# Side-chain changes at the interface of an antibody Fv with the protease Prp

The target is the ribosomal processing cysteine protease Prp from Proteinivoraceae: MVKVSFKKEKENYVGYEIVGHSGYSQHGEDIVCAAISALAQTTLLGIKKLVTEDLTYDVRSGYLKVTYPKKLTEKQRADVNLLTEAMFLGLREIEKQYEKYLKVSIVSI

The starting binder is an antibody Fv with heavy and light variable domains: VH: QVQLQQSGPELVRPGVSVKISCKGSGYIFAFSLSHWVKQSHAESLEWIGVIHPLFESINYNQKFKDKATMTVDISSSTAYLELARLTSEDSAIYYCARGAFLSTIIDYWGQGTLVTVSS VL: DIVMTQTPKFLLVSAGDKVTITCKASQSIDDYLTWYQQKPGQSPKLLIYYASNRFAGVPDRFTGSGYGTDFTFTISTVQAEDLAVYFCQQSYSTTWTFGGGTKVEIK

Numbering is sequential along each chain. The target site comprises a helical face bearing Ile36, Ser37, Gln41, Leu44 and Leu45, strands bearing Tyr57, Val59 and Leu64, the Ser61–Gly62 turn, and a loop around His21. Heavy CDR2 and CDR3 initially cover the helix and strands, while light Asp31, Tyr32 and Tyr50 gather at target His21.

All structures are computed, and every effect described reflects a prediction model's assessment of the interface rather than a measurement. Each variant is built from, and compared with, the incumbent, the best design so far.

## Heavy p.Phe55Trp + light p.Tyr50Gln

This pair is predicted to be neutral and is not retained. Heavy Trp55 keeps phenylalanine's contacts and adds a hydrogen bond to target Gln41, while light Gln50 replaces ring contact with a hydrogen bond to target His21. Losses elsewhere, including heavy Leu54 against target Leu45, may offset the gains.

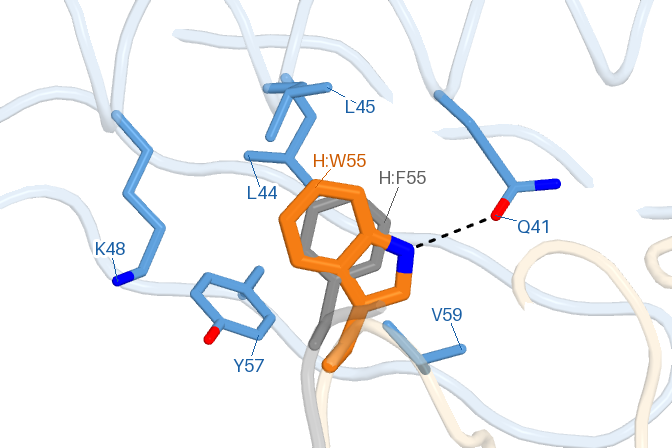
Heavy p.Phe55Trp, with the old side chain gray, the new one orange, and target residues including Gln41, Leu45 and Tyr57 blue. Each close-up shows one of several predicted models, with close polar atoms joined by dashes; a bond that most other predictions lack is treated as absent in the text.

## Heavy p.Phe101Leu + p.Leu102Ile

The variant scores level with the incumbent, which stands. Heavy Leu101 gives up target Ser37 and Leu64 but forms a backbone hydrogen bond with Gly62, and heavy Ile102 newly reaches target Val2 and Cys33. This largely apolar region seems to accept several hydrophobic shapes.

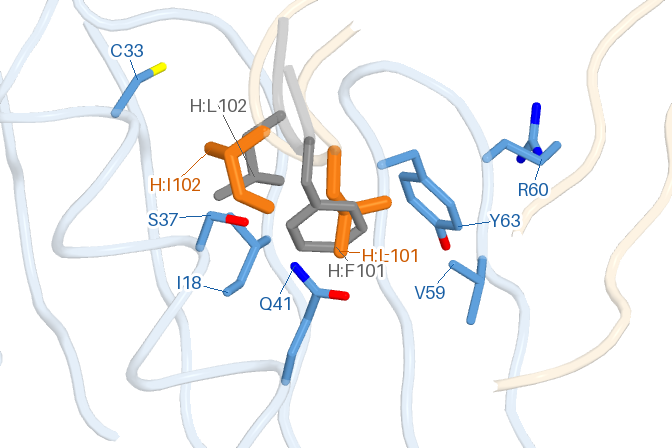
Heavy p.Phe101Leu + p.Leu102Ile among target Ile18, Cys33, Ser37 and Gln41.

## Heavy p.His52Tyr + p.Ser103Phe

The modelled interaction is essentially unchanged, and neither change is kept. Heavy Phe103 rests against target Gly20, His21 and Cys33, whereas serine made only marginal contacts. Heavy Tyr52 trades histidine's hydrogen bond to target Gln41 for one to the Ser61 backbone.

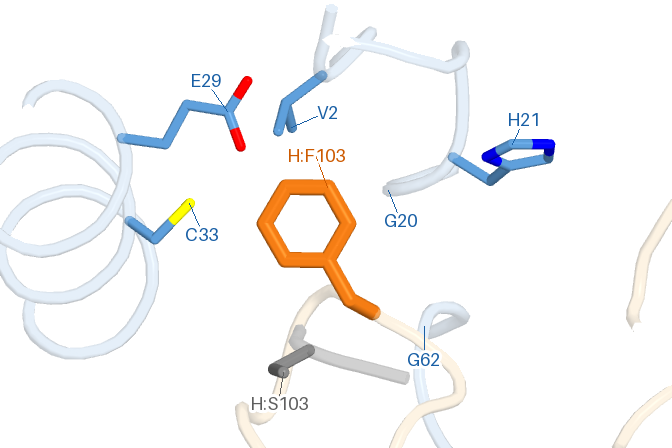
Heavy p.Ser103Phe beside target Gly20, His21 and Cys33.

## Heavy p.Phe101His + light p.Asp31Tyr

The predicted effect is neutral, leaving the incumbent in place. Heavy His101 preserves most of phenylalanine's packing and hydrogen-bonds to target Ser37 and Gln41; light Tyr31 keeps the bond to target His21 and adds packing. The new bonds may only repay the cost of burying a polar ring.

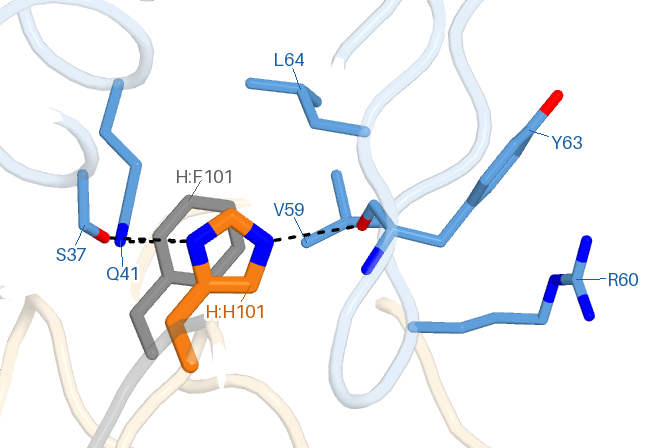
Heavy p.Phe101His with target Ser37, Gln41 and Leu64.

## Heavy p.Phe31Gln + light p.Tyr49Ser

This variant scores about the same as the incumbent and is set aside. Heavy residue 31 still meets target Gln41 through packing and a backbone hydrogen bond, which needs no aromatic ring. Light Ser49 loses only a glancing contact with target Ser25.

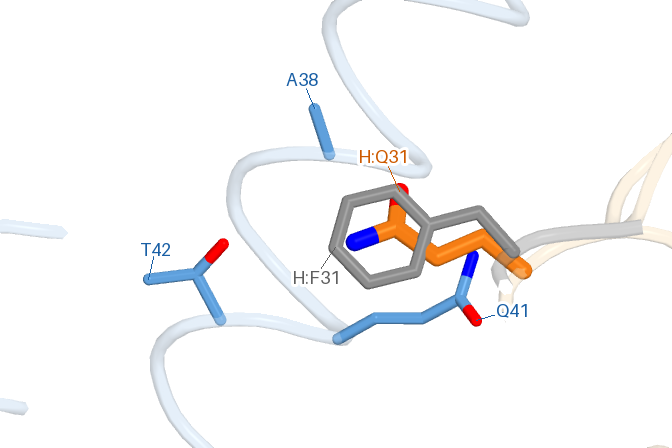
Heavy p.Phe31Gln near target Ala38, Gln41 and Thr42.

## Heavy p.Leu33Phe + p.Ser103His

These changes are predicted to be beneficial and are carried forward. Heavy Leu33 touched only target Ser61, whereas the broader phenylalanine spans Val59, Arg60 and Ser61. Heavy His103, longer than serine, reaches target Asp30 with a hydrogen bond. Either could contribute.

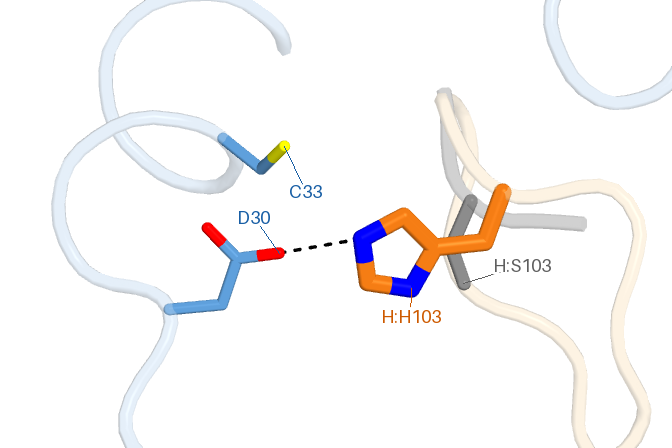
Heavy p.Ser103His with target Asp30 and Cys33.

## Heavy p.Ser32Asn + light p.Tyr49His

The variant scores above the incumbent and replaces it. Heavy residue 32 has no stable target contact before or after, and light residue 49, in the framework, still only grazes target Ser25. The contacts do not explain the gain.

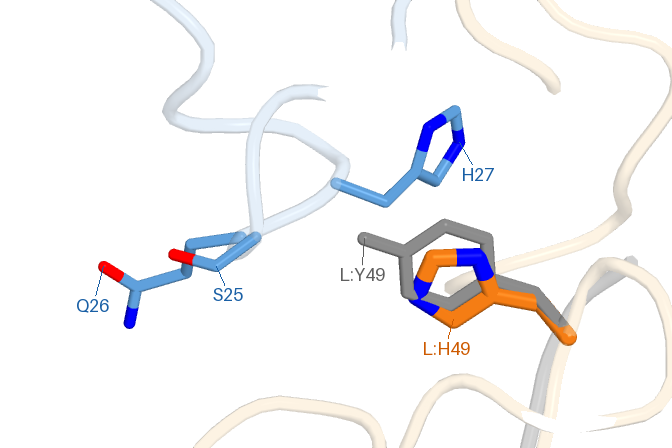
Light p.Tyr49His near target Ser25, Gln26 and His27.

## Heavy p.Leu54Phe + light p.Tyr32Phe

This variant is expected to be a much weaker binder and is discarded. Heavy Phe54 touches target Leu45, as leucine did. However, light Phe32 and Tyr50 shift from target His21 to Ser22, and light Asp31 loses its hydrogen bond to that histidine. Removing the tyrosine hydroxyl may unsettle this cluster, although the bulkier heavy residue could also be responsible.

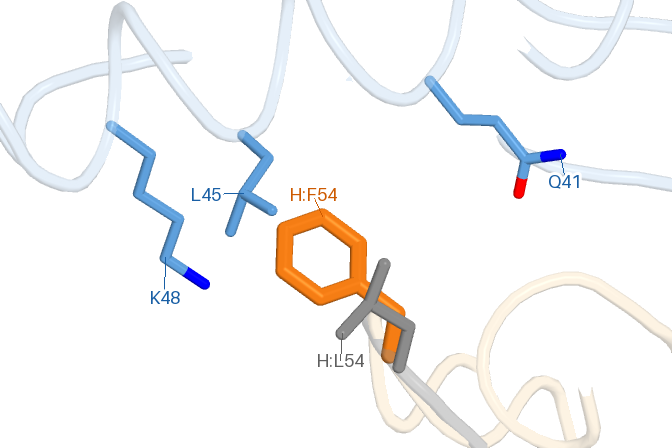
Heavy p.Leu54Phe beside target Gln41, Leu45 and Lys48.

## Heavy p.Phe101Asn + p.Asp107Tyr

The pair is predicted to be strongly deleterious and is dropped. Heavy Asn101 loses target Ser37 and Leu64. New contacts with target Glu29, through heavy Tyr107 and a salt bridge from heavy Arg98, do not compensate. Small, polar asparagine plausibly fills the space poorly, but removing heavy Asp107 might also disturb the loop.

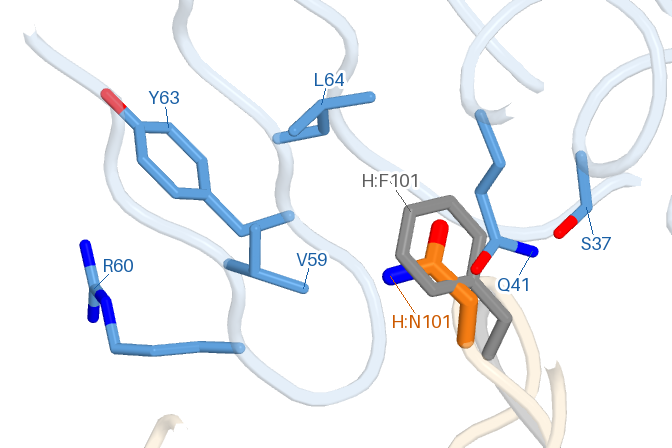
Heavy p.Phe101Asn among target Ser37, Gln41 and Leu64.

## Heavy p.Phe33Leu + p.Phe101Met

The modelled interaction gets weaker, so the incumbent stays. Restoring heavy Leu33 forfeits its position's contacts with target Val59 and Arg60. Heavy Met101 holds target Gln41 and Leu64 but releases Ser37. Reduced packing at either position could account for the decline.

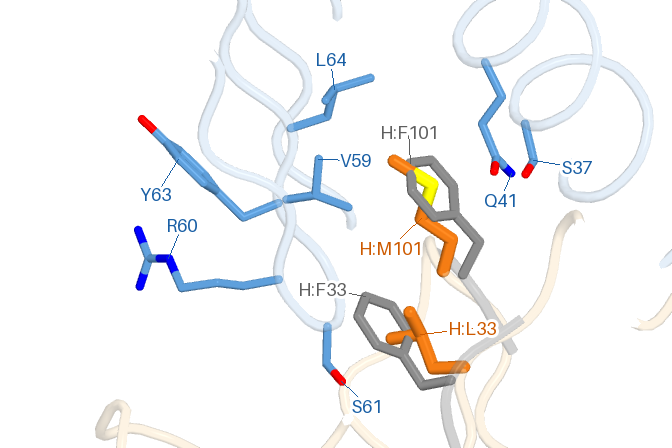
Heavy p.Phe33Leu + p.Phe101Met with target Gln41, Val59, Ser61 and Leu64.

## Heavy p.Phe33Met + p.Ile105Leu

This combination is predicted to be neutral and is not adopted. Heavy Met33 retains only target Arg60, and heavy residue 105 stays off the interface. Because leucine at heavy position 33 misses that arginine, reaching it may matter more than being aromatic.

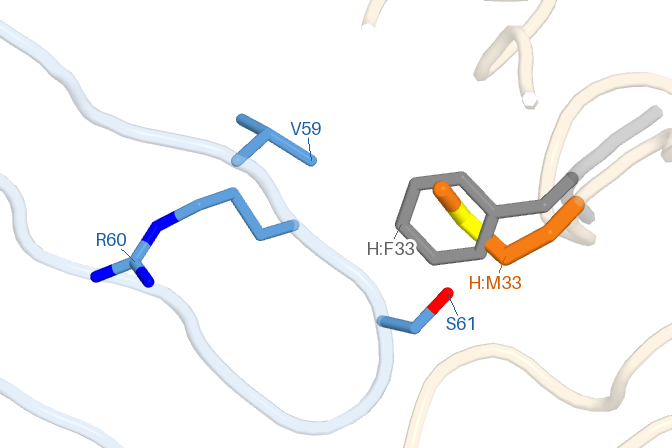
Heavy p.Phe33Met beside target Val59, Arg60 and Ser61.

## Heavy p.Phe101Met + p.His103Ser

The variant scores on a par with the incumbent, which remains. Heavy Met101 again holds target Gln41 and Leu64. Heavy His103, by now only marginally in contact, gives way to a serine whose backbone bonds to target Gly62. Tolerance of both changes suggests that heavy position 33 drove the earlier gain with phenylalanine and the loss on reversion.

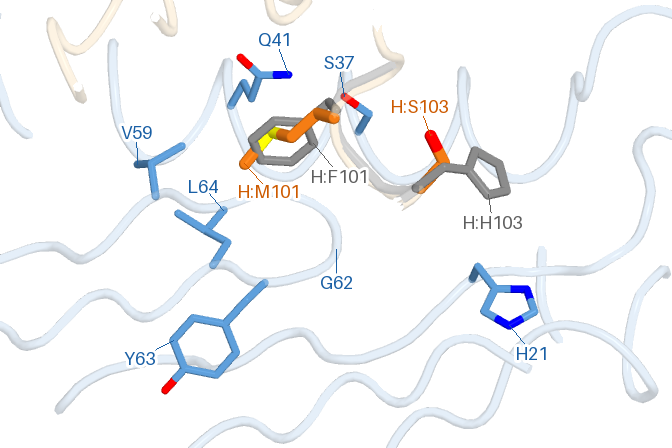
Heavy p.Phe101Met + p.His103Ser among target Gln41, Gly62 and Leu64.

## Heavy p.Ile105Val + light p.Asp31Gly

Predicted binding is about the same, and the pair is not kept. Heavy Val105 makes no stable target contact. Light Gly31 and Tyr32 both disengage from target His21, although light Tyr50 stays. New contacts from heavy His103 and light His49 to target Tyr24 may compensate.

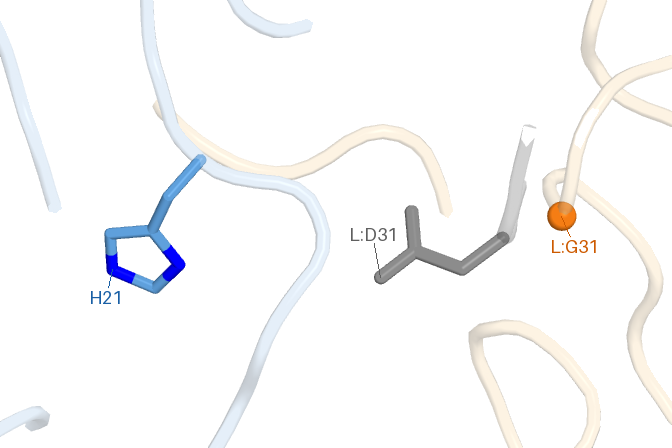
Light p.Asp31Gly with target His21.

## Heavy p.Gly99Asn + p.Ile105Val

This variant is expected to be a stronger binder and becomes the incumbent. Heavy Asn99 supplies an amide where glycine had no side chain, and hydrogen-bonds to target Ser61. Heavy Val105 remains out of contact and also appeared in the preceding neutral pair, making asparagine the likelier cause, though it is not tested alone.

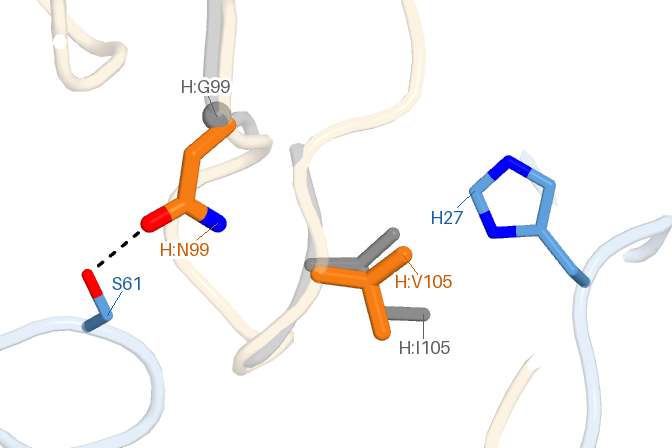
Heavy p.Gly99Asn + p.Ile105Val with target His27 and Ser61.

## Heavy p.Phe55Met + light p.Tyr50Val

The variant scores below the incumbent and is rejected. Heavy Met55 gains target Leu64 and a backbone hydrogen bond to Tyr57 but loses Leu45. Light Val50 still touches target His21. Both changes remove a flat ring, which may fit these surfaces better than an aliphatic chain.

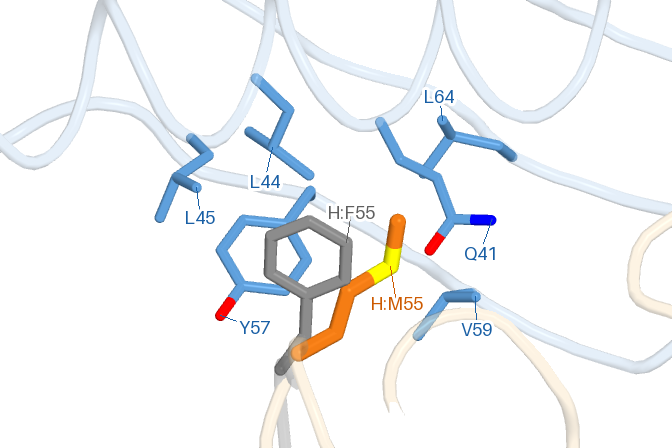
Heavy p.Phe55Met among target Leu44, Leu45, Tyr57 and Leu64.

## Heavy p.Phe31Thr + p.Phe55Asn

The modelled interaction gets much weaker, and the incumbent is retained. Heavy Asn55 loses target Gln41, Leu44 and Leu45, while heavy Thr31 keeps its backbone bond to target Gln41 but loses Ala38. Since heavy position 31 earlier tolerated glutamine, uncovering the target's hydrophobic patch is the more probable cause.

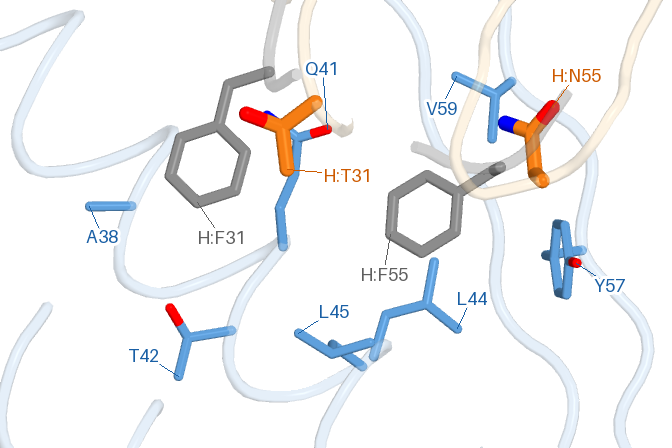
Heavy p.Phe31Thr + p.Phe55Asn with target Ala38, Gln41, Leu44 and Leu45.

## The resulting design and the preferences of the site

The best design overall carries heavy p.Ser32Asn + p.Leu33Phe + p.Gly99Asn + p.Ser103His + p.Ile105Val and light p.Tyr49His, and is expected to be a much stronger binder than the starting Fv. Its interface is predicted with confidence.

Its sequence is: VH: QVQLQQSGPELVRPGVSVKISCKGSGYIFAFNFSHWVKQSHAESLEWIGVIHPLFESINYNQKFKDKATMTVDISSSTAYLELARLTSEDSAIYYCARNAFLHTVIDYWGQGTLVTVSS VL: DIVMTQTPKFLLVSAGDKVTITCKASQSIDDYLTWYQQKPGQSPKLLIHYASNRFAGVPDRFTGSGYGTDFTFTISTVQAEDLAVYFCQQSYSTTWTFGGGTKVEIK

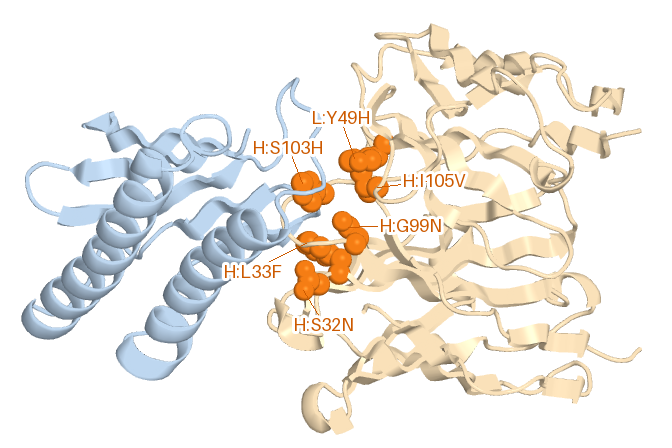
The final complex, with the target pale blue, the binder pale orange, and side chains that differ from the start as orange spheres.

The predictions favor a hydrophobic core with polar contacts at its edge. Heavy position 55 suits a large aromatic residue over target Leu44, Leu45, Tyr57 and Val59. Heavy 101 accepts a ring or a sizeable hydrophobic chain, and heavy 102 a branched aliphatic one. Heavy 33 does best with phenylalanine or methionine, which reach target Arg60, and heavy 99 with asparagine bonded to target Ser61. Backbone hydrogen bonds from heavy 31 to target Gln41, and from heavy CDR3 to target Gly62, persist with varied side chains.

The predictions also favor keeping some light-chain contact with target His21. They argue against asparagine at heavy 55 or 101, removing the rings at heavy 55 and light 50 together, and pairing heavy Phe54 with light Phe32. Because every variant contains two changes, preferences assigned to single positions remain inferences.